A methionine in one helix of the anti-sigma F factor antagonist from Natranaerobiales offers a binder two things at once: a greasy side chain to lean on and a backbone to hydrogen-bond with. A nanobody is modelled against the surface around it, then mutated round by round, each time from the baseline, meaning the best design so far. Every structure and effect here is computed rather than measured, with outcomes resting on how a structure prediction model scores the interface.

Target sequence: MDINVQKKGENLIVHLSGELDHHTSNLFREKIDRELKKGIYDNLVLDLSNLSFMDSSGIGAVLGRYKKIKSQNGQVFACGMNEQVKKLAEMSGLTKVINYYQNLSELERKL

Starting nanobody: QVQLQESGGGLVQAGGSLRVSCAASGRTSDINIMAWFRQAPGKEREFLAAMNRDGSTLYGDSVRGRFTISRDYAKNSVDLQLDGLRPEDTAVYYCAASYSRFPSDNEEFYLYWGQGTQVTVSS

Structure prediction before any mutation:
């Protein structure tokens, strides 16, 4: 899995590629948590357009980061879910707490 | 907003039984999973049991066969029947709730938590 993070104003933008699963979830947790310790962000933005797969471990890691951002009165946005990832996000209730869009361009117009 | 309130904790002798209950209030229509965790002093929070709105369940390994989760859909409540209690079951018992449609032992799935109820098992 590859994780690319960038700060853009008050937004922490995270580009994920590969798979977010039980093998990679801790690396995702550690990388994002390190960035969140550096400051307060209004928005965590997950660009999932290059993410091929997610499992329940990955959902847990995203929900855990949601709880951290929410505790700072922030929001979580996501874009680019493929069909497998979208189905899992719906079944797990992730889509009830995040703001989802088709792609990063559409998402950024909402910021 | 969902509020969870546990009740039914107390002091019980080893070998005894206790029933803890959790009532959910507020905007509960989207809550699918209710679960029980516990935390003994100096230990990590431990998953005990979860039940979906559809009746499916998941039990933690340490309590399988001794604890039974049940739901009262009319009261928006979930109970945990604690049987064969031992001193090592002494802990604060927490209720939790999730939007997820499947039970999970991962506490990160649970967005709403109660204040906990103390269960103390004496020898």
């Amino acid at each position: 899995m590859d994780i690319n993070v960038q700060k853009k104003g008050e937004n922490l933008i995270v580009h994920l590629s590969g798979e977010l699963d039980h093998h990679t979830s801790n690396l995702f947790r550690e990388k994002i948590d390190r960035e969140l310790k550096k400051g307060i962000y209004d928005n965590l933005v997950l660009d999932l357009s290059n993410l091929s797969f997610m499992d329940s471990s990955g959902i847990g890691a995203v929900l855990g980061r949601y709880k951290k951002i929410k505790s700072q009165n922030g929001q979580v946005f996501a874009c680019g879910m493929n069909e497998q990832v979208k189905k899992l996000a719906e079944m797990s209730g992730l889509t009830k707490v995040i703001n989802y869009y088709q792609n990063l361009s559409e998402l950024e117009r909402k910021l | 907003q969902v509020q969870l309130q546990e009740s039914g904790g107390g002091l019980v002798q080893a070998g005894g039984s206790l029933r803890v209950s959790c009532a959910a209030s507020g905007r509960t229509s989207d809550i699918n999973i209710m679960a029980w965790f516990r935390q003994a002093p100096g230990k990590e929070r431990e998953f005990l049991a979860a039940m979906n709105r559809d009746g499916s369940t998941l039990y933690g390994d340490s309590v399988r066969g001794r604890f039974t989760i049940s739901r009262d859909y009319a009261k928006n409540s979930v109970d945990l029947q604690l049987d064969g209690l031992r001193p090592e079951d002494t802990a604060v018992y927490y209720c939790a709730a999730s939007y997820s449609r499947f039970p999970s032992d991962n506490e990160e799935f649970y967005l709403y938590w109660g204040q906990g109820t103390q269960v103390t098992v004496s020898s």

Numbering runs sequentially along each chain, without an antibody scheme, and all mutations are in the nanobody. Its CDR3 loop supplies most of the starting contacts, spanning a largely helical site that includes that methionine, Met91, and the target's basic Arg29, Arg65, Lys67 and Lys96.

Problem: Asp30, in CDR1, rests against the target's Lys96 and forms a salt bridge with it. What does D30G do?

Solution: The mutation is computed to be unfavorable, and the baseline stays. Gly30 makes no lasting contact with the target. Without a side chain, it has no charge to pair with the lysine, which probably explains the loss.

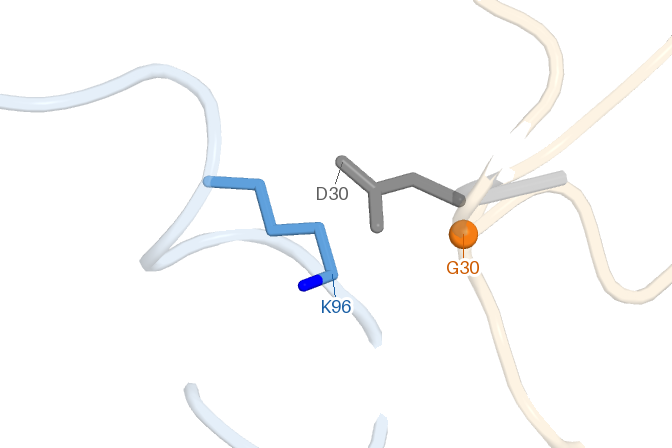
D30G beside Lys96, with the old side chain in gray, the new residue in orange and the target in blue. Dashes in these pictures mark polar contacts in a single prediction; the text goes by what most predictions agree on, which may be fewer bonds.

Problem: In CDR3, Ser100 lies against the target's Ser92, their backbones hydrogen-bonded, while Leu111 packs on the target's Tyr66 and Lys67. How does S100I+L111E fare?

Solution: It brings a large predicted loss and is dropped. The model no longer places the nanobody with confidence. A branched isoleucine might crowd the backbone pairing, or glutamate might suit the tyrosine ring poorly, but this round cannot separate the two.

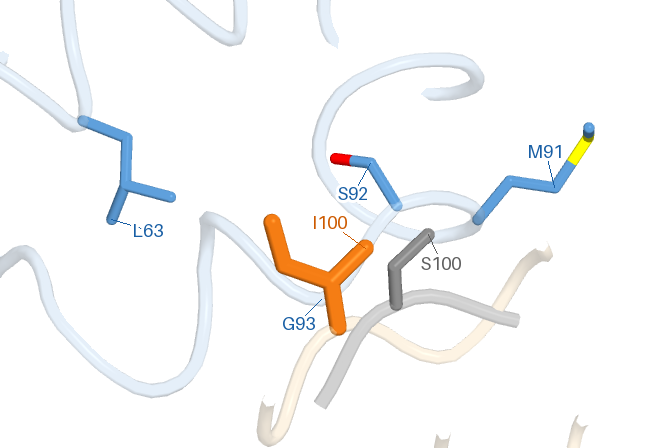
S100I with the target's Leu63, Met91, Ser92 and Gly93.

Problem: Tyr99 in CDR3 covers the target's Gly93, Lys96 and Val97, and Arg101 meets the target's Met91 through packing and a backbone-to-backbone hydrogen bond. What follows from Y99Q+R101F?

Solution: The pair is predicted to impair binding and is set aside. Phe101 keeps both links to Met91, but Gln99 reaches only Lys96. Farther along the loop, Glu107 loses its backbone hydrogen bond to the target's Lys67, and Phe109 leaves the target's Leu63. The missing tyrosine ring is a plausible cause, though either mutation could contribute.

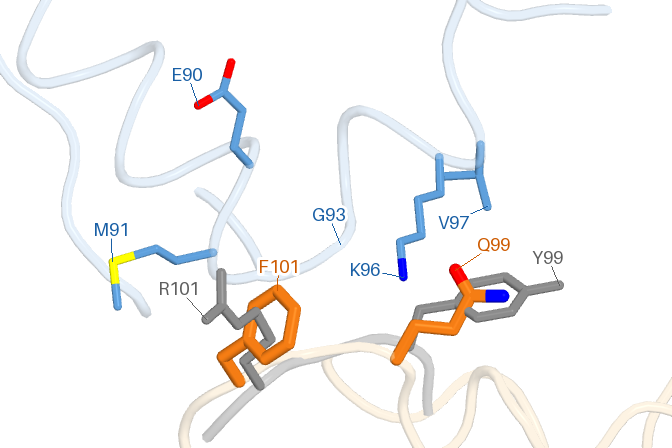
Y99Q+R101F with the target's Glu90, Met91, Gly93, Lys96 and Val97.

Problem: Ser100 sits backbone to backbone with the target's Ser92. What happens with S100L alone?

Solution: The predicted effect is strongly negative, so serine stays. No reliable binding arrangement emerges. Two backbones must come close to hydrogen-bond, and there may be too little room here for a leucine.

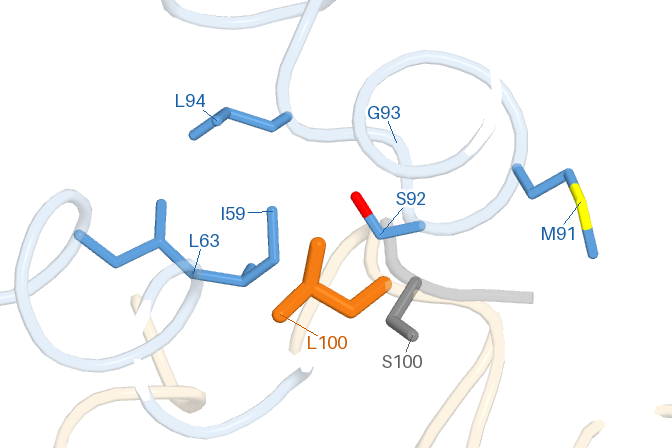
S100L among the target's Ile59, Leu63, Met91, Ser92, Gly93 and Leu94.

Problem: Ser98 in CDR3 has no steady contact with the target, and Tyr110 hydrogen-bonds through its backbone to the target's Lys67. Where does S98A+Y110F lead?

Solution: This design is superior by the score and becomes the baseline. Ala98 still makes no contact, and Phe110 keeps the hydrogen bond, which needs no side-chain hydroxyl. The contacts do not explain the gain, and neither mutation can take sole credit.

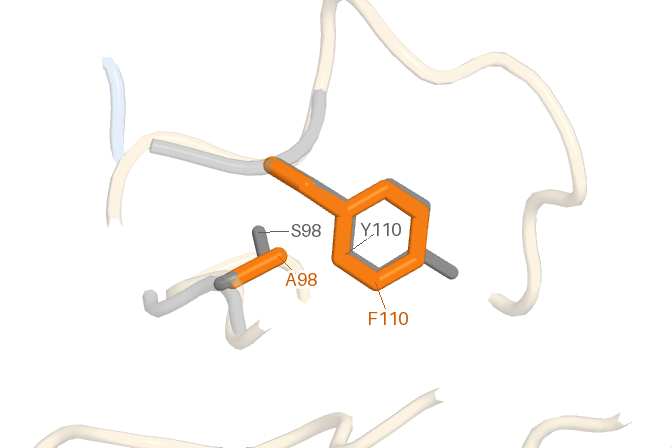
S98A+Y110F, with no target residue close enough to draw.

Problem: Glu108 in CDR3 forms salt bridges with the target's Arg29 and Arg65 and lies over its Gly60 and Gly64, while Ser100 pairs with its Ser92. What is the effect of S100T+E108H?

Solution: The combination is computed to be highly unfavorable and is discarded. The nanobody's placement becomes uncertain. Histidine lacks the negative charge that complements two arginines, a likely cost, although the added bulk of threonine may also matter.

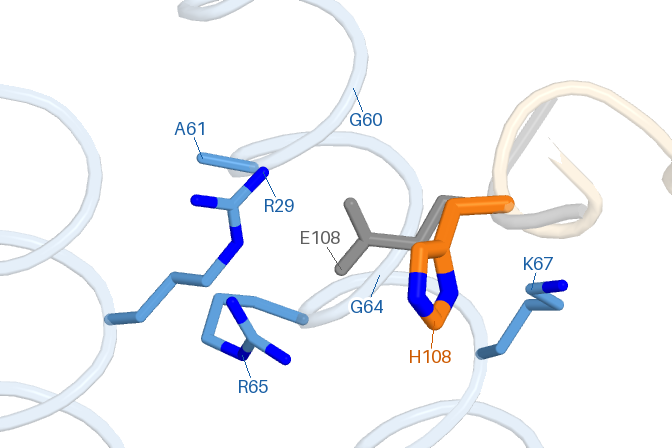
E108H, laid onto the earlier design's pose, near the target's Arg29, Gly60, Gly64, Arg65 and Lys67.

Problem: In the current baseline, Phe102 of CDR3 leans on the target's Met91. How does the design respond to F102N?

Solution: Binding is predicted to be greatly impaired, and phenylalanine stays. Asn102 holds no steady contact with the target. A short, polar amide is probably a poor substitute for an aromatic ring against a hydrophobic methionine.

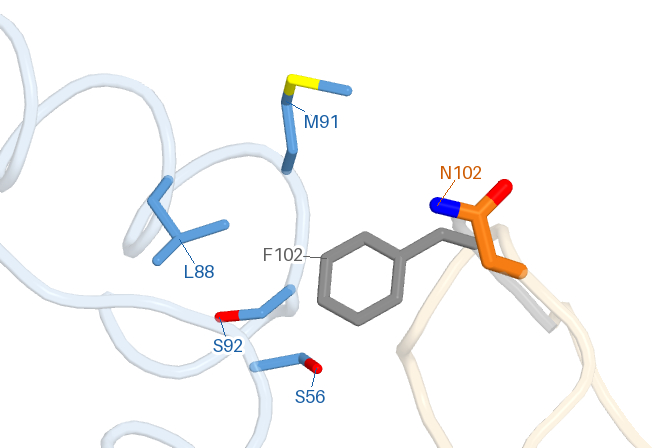
F102N with the target's Ser56, Leu88, Met91 and Ser92.

Problem: Glu108 bridges the target's Arg29 and Arg65 from its place over Gly60 and Gly64. What does E108V do by itself?

Solution: The result is a large predicted loss, leaving the baseline unchanged. The model cannot settle on a convincing complex. Valine is short and uncharged, so it can form neither salt bridge. As the only mutation, it points to the glutamate as a key anchor.

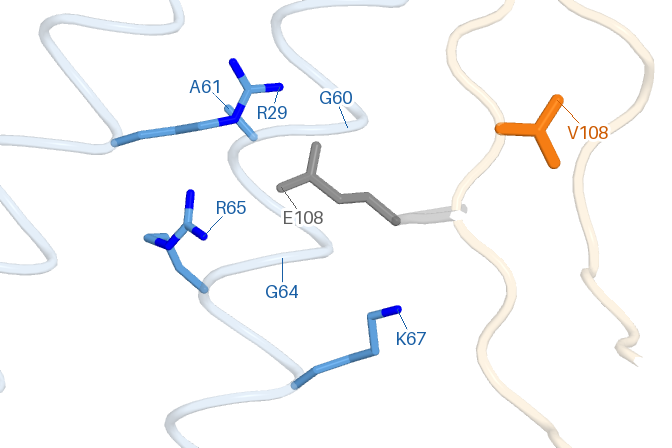
E108V, laid onto the earlier design's pose, near the target's Arg29, Gly60, Gly64, Arg65 and Lys67.

Problem: Tyr99 spans the target's Gly93, Lys96 and Val97, and Glu108 pairs with its Arg29 and Arg65. What comes of Y99I+E108V?

Solution: The variant is far inferior by the score and is not kept. Again there is no dependable pose. E108V does this alone, so we learn little about isoleucine at position 99, except that it offers no rescue.

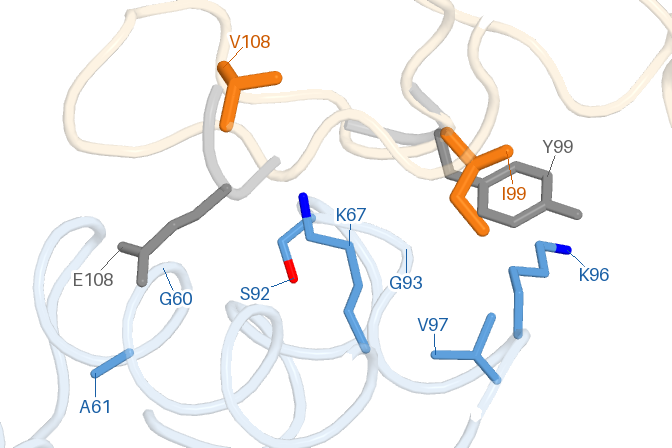
Y99I+E108V, laid onto the earlier design's pose, with the target's Gly60, Lys67, Gly93, Lys96 and Val97.

Problem: Ile33, in CDR1, makes no steady contact with the target. How does I33T turn out?

Solution: The predicted effect is positive, and the mutation joins the baseline. Thr33 does not engage the target either, so contacts offer no explanation. A smaller, more polar side chain could change how the nanobody's loops sit together, but that is conjecture.

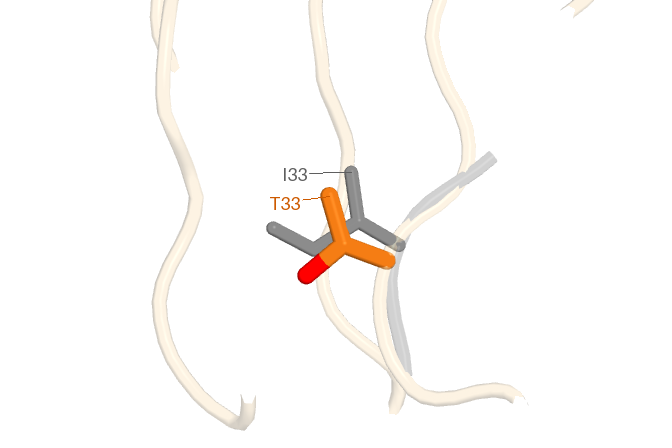
I33T, with no target residue near enough to show.

Problem: In CDR3, Asn106 only grazes the target's Arg29 and Gly60, while Phe109 packs on its Ser56, Ile59, Gly60 and Leu63. What does N106D+F109M bring?

Solution: The computed effect is about neutral, and the baseline stands. Asp106 remains at the fringe, forming no salt bridge with Arg29. Met109 keeps Ile59 and Gly60 but gives up Ser56 and Leu63. A flexible hydrophobic chain may do enough of the ring's job, or the two mutations may offset each other.

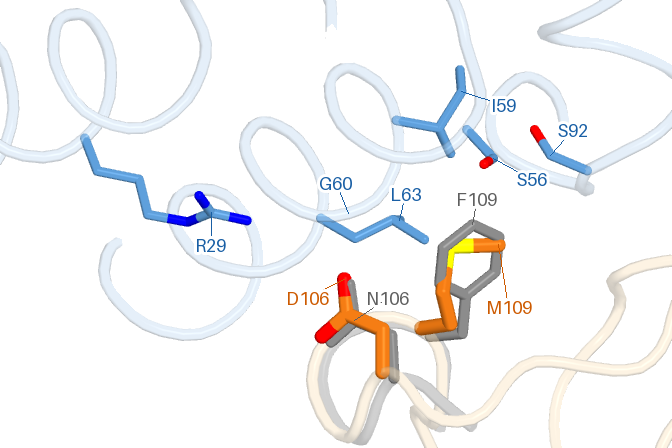
N106D+F109M with the target's Arg29, Ser56, Ile59, Gly60 and Leu63.

Problem: Tyr99 lies across the target's Gly93, Lys96 and Val97, and Arg101 packs and hydrogen-bonds with its Met91. How does Y99S+R101Y compare?

Solution: It is predicted to impair binding severely and is dropped. Tyr101 preserves both Met91 contacts, but Ser99 merely brushes the target's Ser92, Gly93 and Lys96. Asp30 also loses its packing and salt bridge with Lys96. The ring at position 99 may help position that lysine, though R101Y could share the blame.

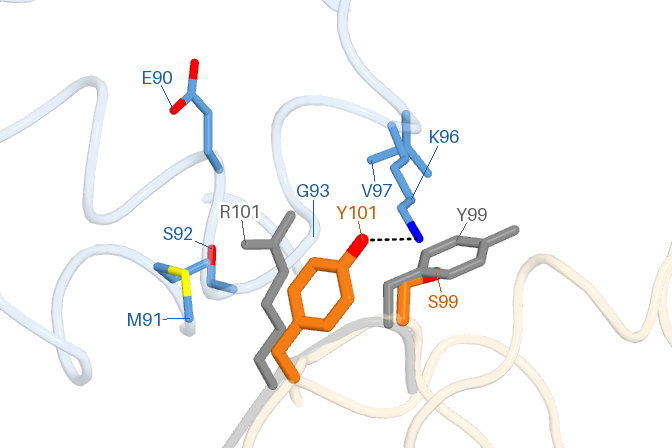
Y99S+R101Y with the target's Glu90, Met91, Ser92, Gly93, Lys96 and Val97.

Problem: Asn52, in CDR2, has no lasting contact with the target. What is the effect of N52D?

Solution: A predicted gain makes this the new baseline. Asp52 has no lasting target contact either, but Arg101 now hydrogen-bonds to the backbone of the target's Glu90. The added negative charge may help orient that arginine, improving the interface indirectly.

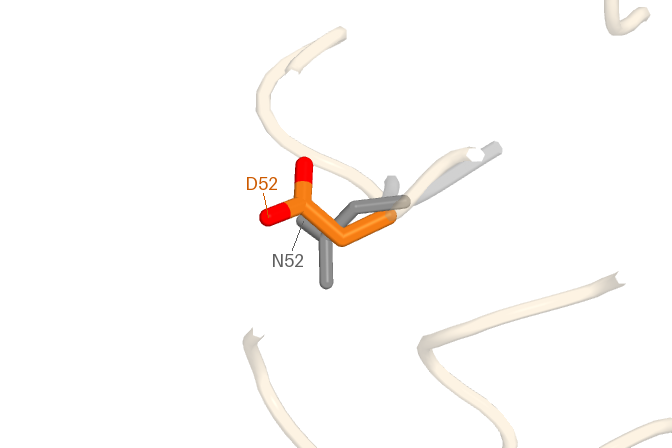
N52D, with no target residue close enough to appear.

Problem: In this baseline, Phe102 packs against the target's Leu88, Met91 and Ser92. What happens with F102S?

Solution: The mutation is computed to be unfavorable and is left behind. Ser102 keeps none of those contacts. As with asparagine, a small polar side chain seems unable to cover the hydrophobic surface of the leucine and methionine.

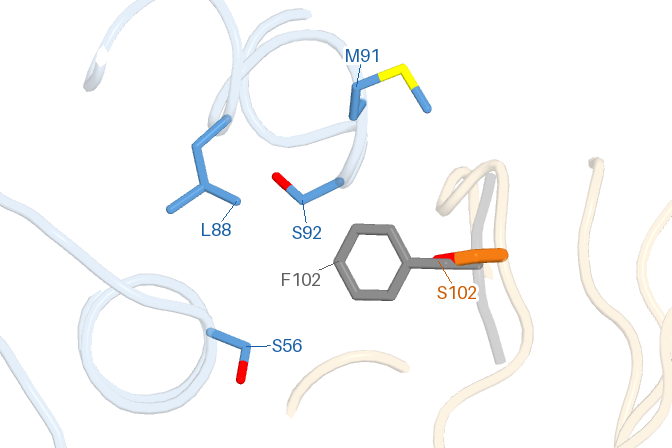
F102S beside the target's Ser56, Leu88, Met91 and Ser92.

Problem: Ser100 packs on the target's Ser92 and shares a backbone hydrogen bond with it. Where does S100M lead?

Solution: The predicted effect is sharply negative, so the baseline holds. Met100 retains both Ser92 contacts, yet the nearby Phe102 loses its packing on the target's Leu88. An unbranched chain can apparently be accommodated, but its bulk may shift the loop at a neighbor's expense.

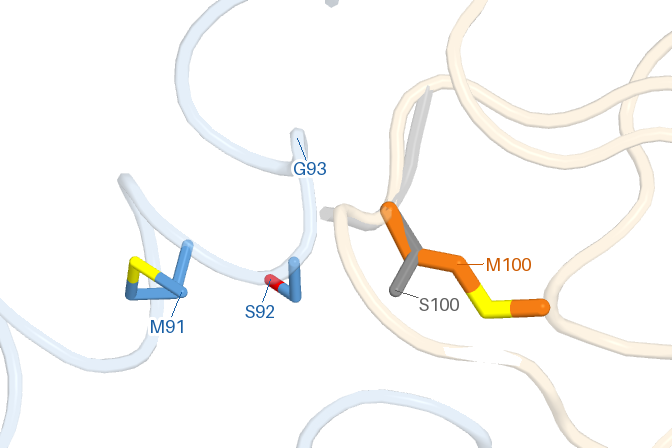
S100M with the target's Met91, Ser92 and Gly93.

Problem: Ser100 pairs with the target's Ser92, and Phe109 covers its Ser56, Ile59, Gly60 and Leu63. How does S100T+F109M fare?

Solution: The pair is inferior by the score and is not carried forward. Thr100 keeps the Ser92 contacts, while Met109 holds only Ile59. Phe102 picks up the target's Ser56, and Glu107 loses its backbone hydrogen bond to the target's Lys67. The loop appears to resettle, though which mutation drives this is unclear.

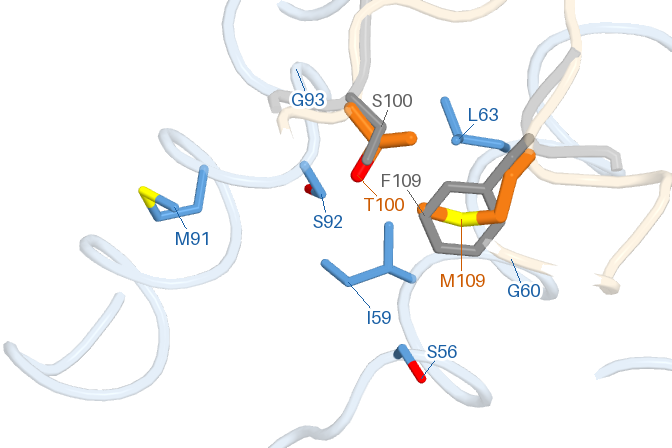
S100T+F109M with the target's Ser56, Ile59, Gly60, Leu63, Met91 and Ser92.

Problem: Asp30 packs against the target's Lys96 and pairs with its charge. What follows from D30L?

Solution: It brings a heavy predicted loss, and aspartate stays. Leu30 scarcely reaches Lys96, and Arg101 loses its hydrogen bond to the target's Glu90 backbone. Glycine and leucine differ greatly in size, yet both fall short, suggesting that the negative charge is what counts.

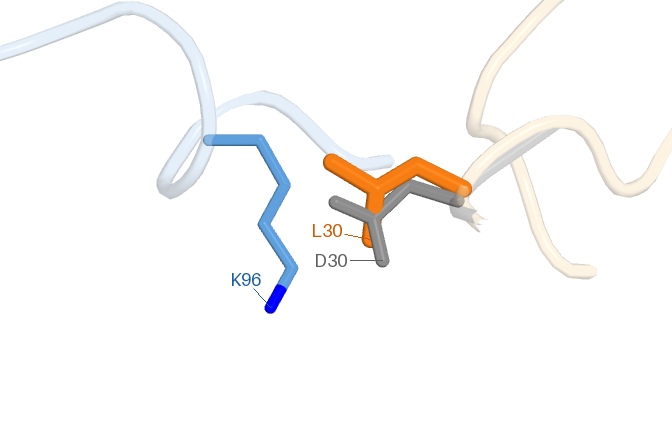
D30L beside the target's Lys96.

Problem: Tyr99 rests on the target's Gly93, Lys96 and Val97. What does Y99Q do on its own?

Solution: Binding is predicted to be strongly impaired, and the baseline is retained. Gln99 touches only Lys96, and Asp30 no longer packs against that lysine. With no second mutation involved, the loss traces to position 99, where a broad ring probably covers surface that a slender polar chain cannot.

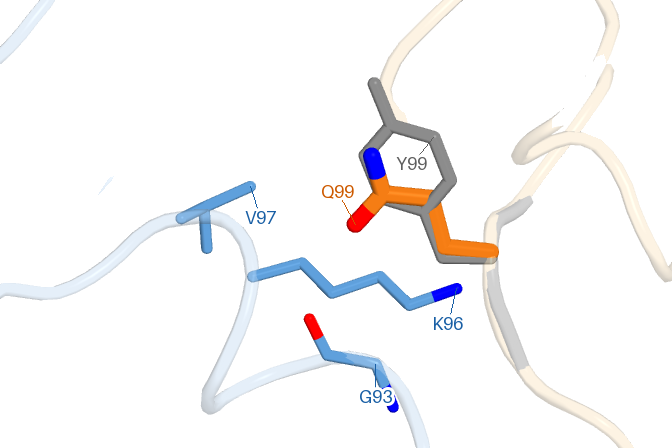
Y99Q with the target's Gly93, Lys96 and Val97.

The best design overall carries I33T+N52D+S98A+Y110F. It is far superior to the starting nanobody by the score, and its interface is predicted with confidence.

Final nanobody: QVQLQESGGGLVQAGGSLRVSCAASGRTSDINTMAWFRQAPGKEREFLAAMDRDGSTLYGDSVRGRFTISRDYAKNSVDLQLDGLRPEDTAVYYCAAAYSRFPSDNEEFFLYWGQGTQVTVSS

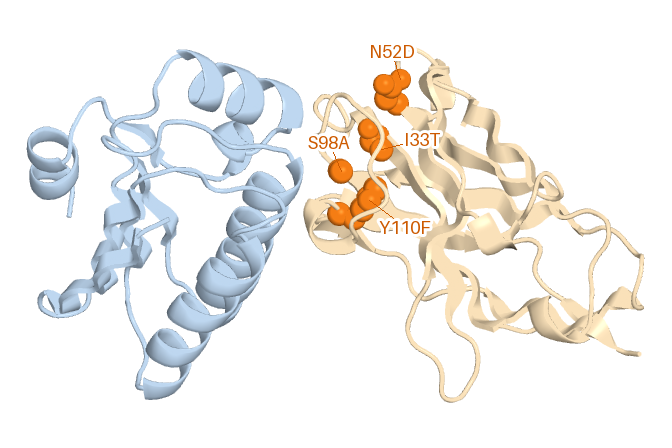
The final complex, with the target in pale blue, the nanobody in pale orange and side chains that differ from the start as orange spheres.

What does this target want? The predictions favor acidic side chains facing its basic residues: Glu108 for the target's Arg29 and Arg65, and Asp30 for its Lys96. They favor aromatic rings at Tyr99, over the target's Gly93, Lys96 and Val97, and at Phe102, against its Leu88, Met91 and Ser92. Phe109 covers the target's Ile59 and Leu63 patch more fully than methionine does, though methionine is tolerated in one pairing. Position 100 appears to need a residue as small as serine, tucked against the target's Ser92.

Backbone hydrogen bonds from Arg101 to the target's Met91, and from Glu107, Glu108 and Phe110 to its Lys67, complete the interface, along with Arg101's bond to the target's Glu90 and Leu111's packing on its Tyr66 and Lys67.

The predictions argue against neutralizing either anchoring acid, swapping the rings at 99 and 102 for smaller polar groups, or adding bulk at 100. The computed gains come from modest mutations that leave those side chains intact, at positions that make no steady target contact or bond through the backbone alone.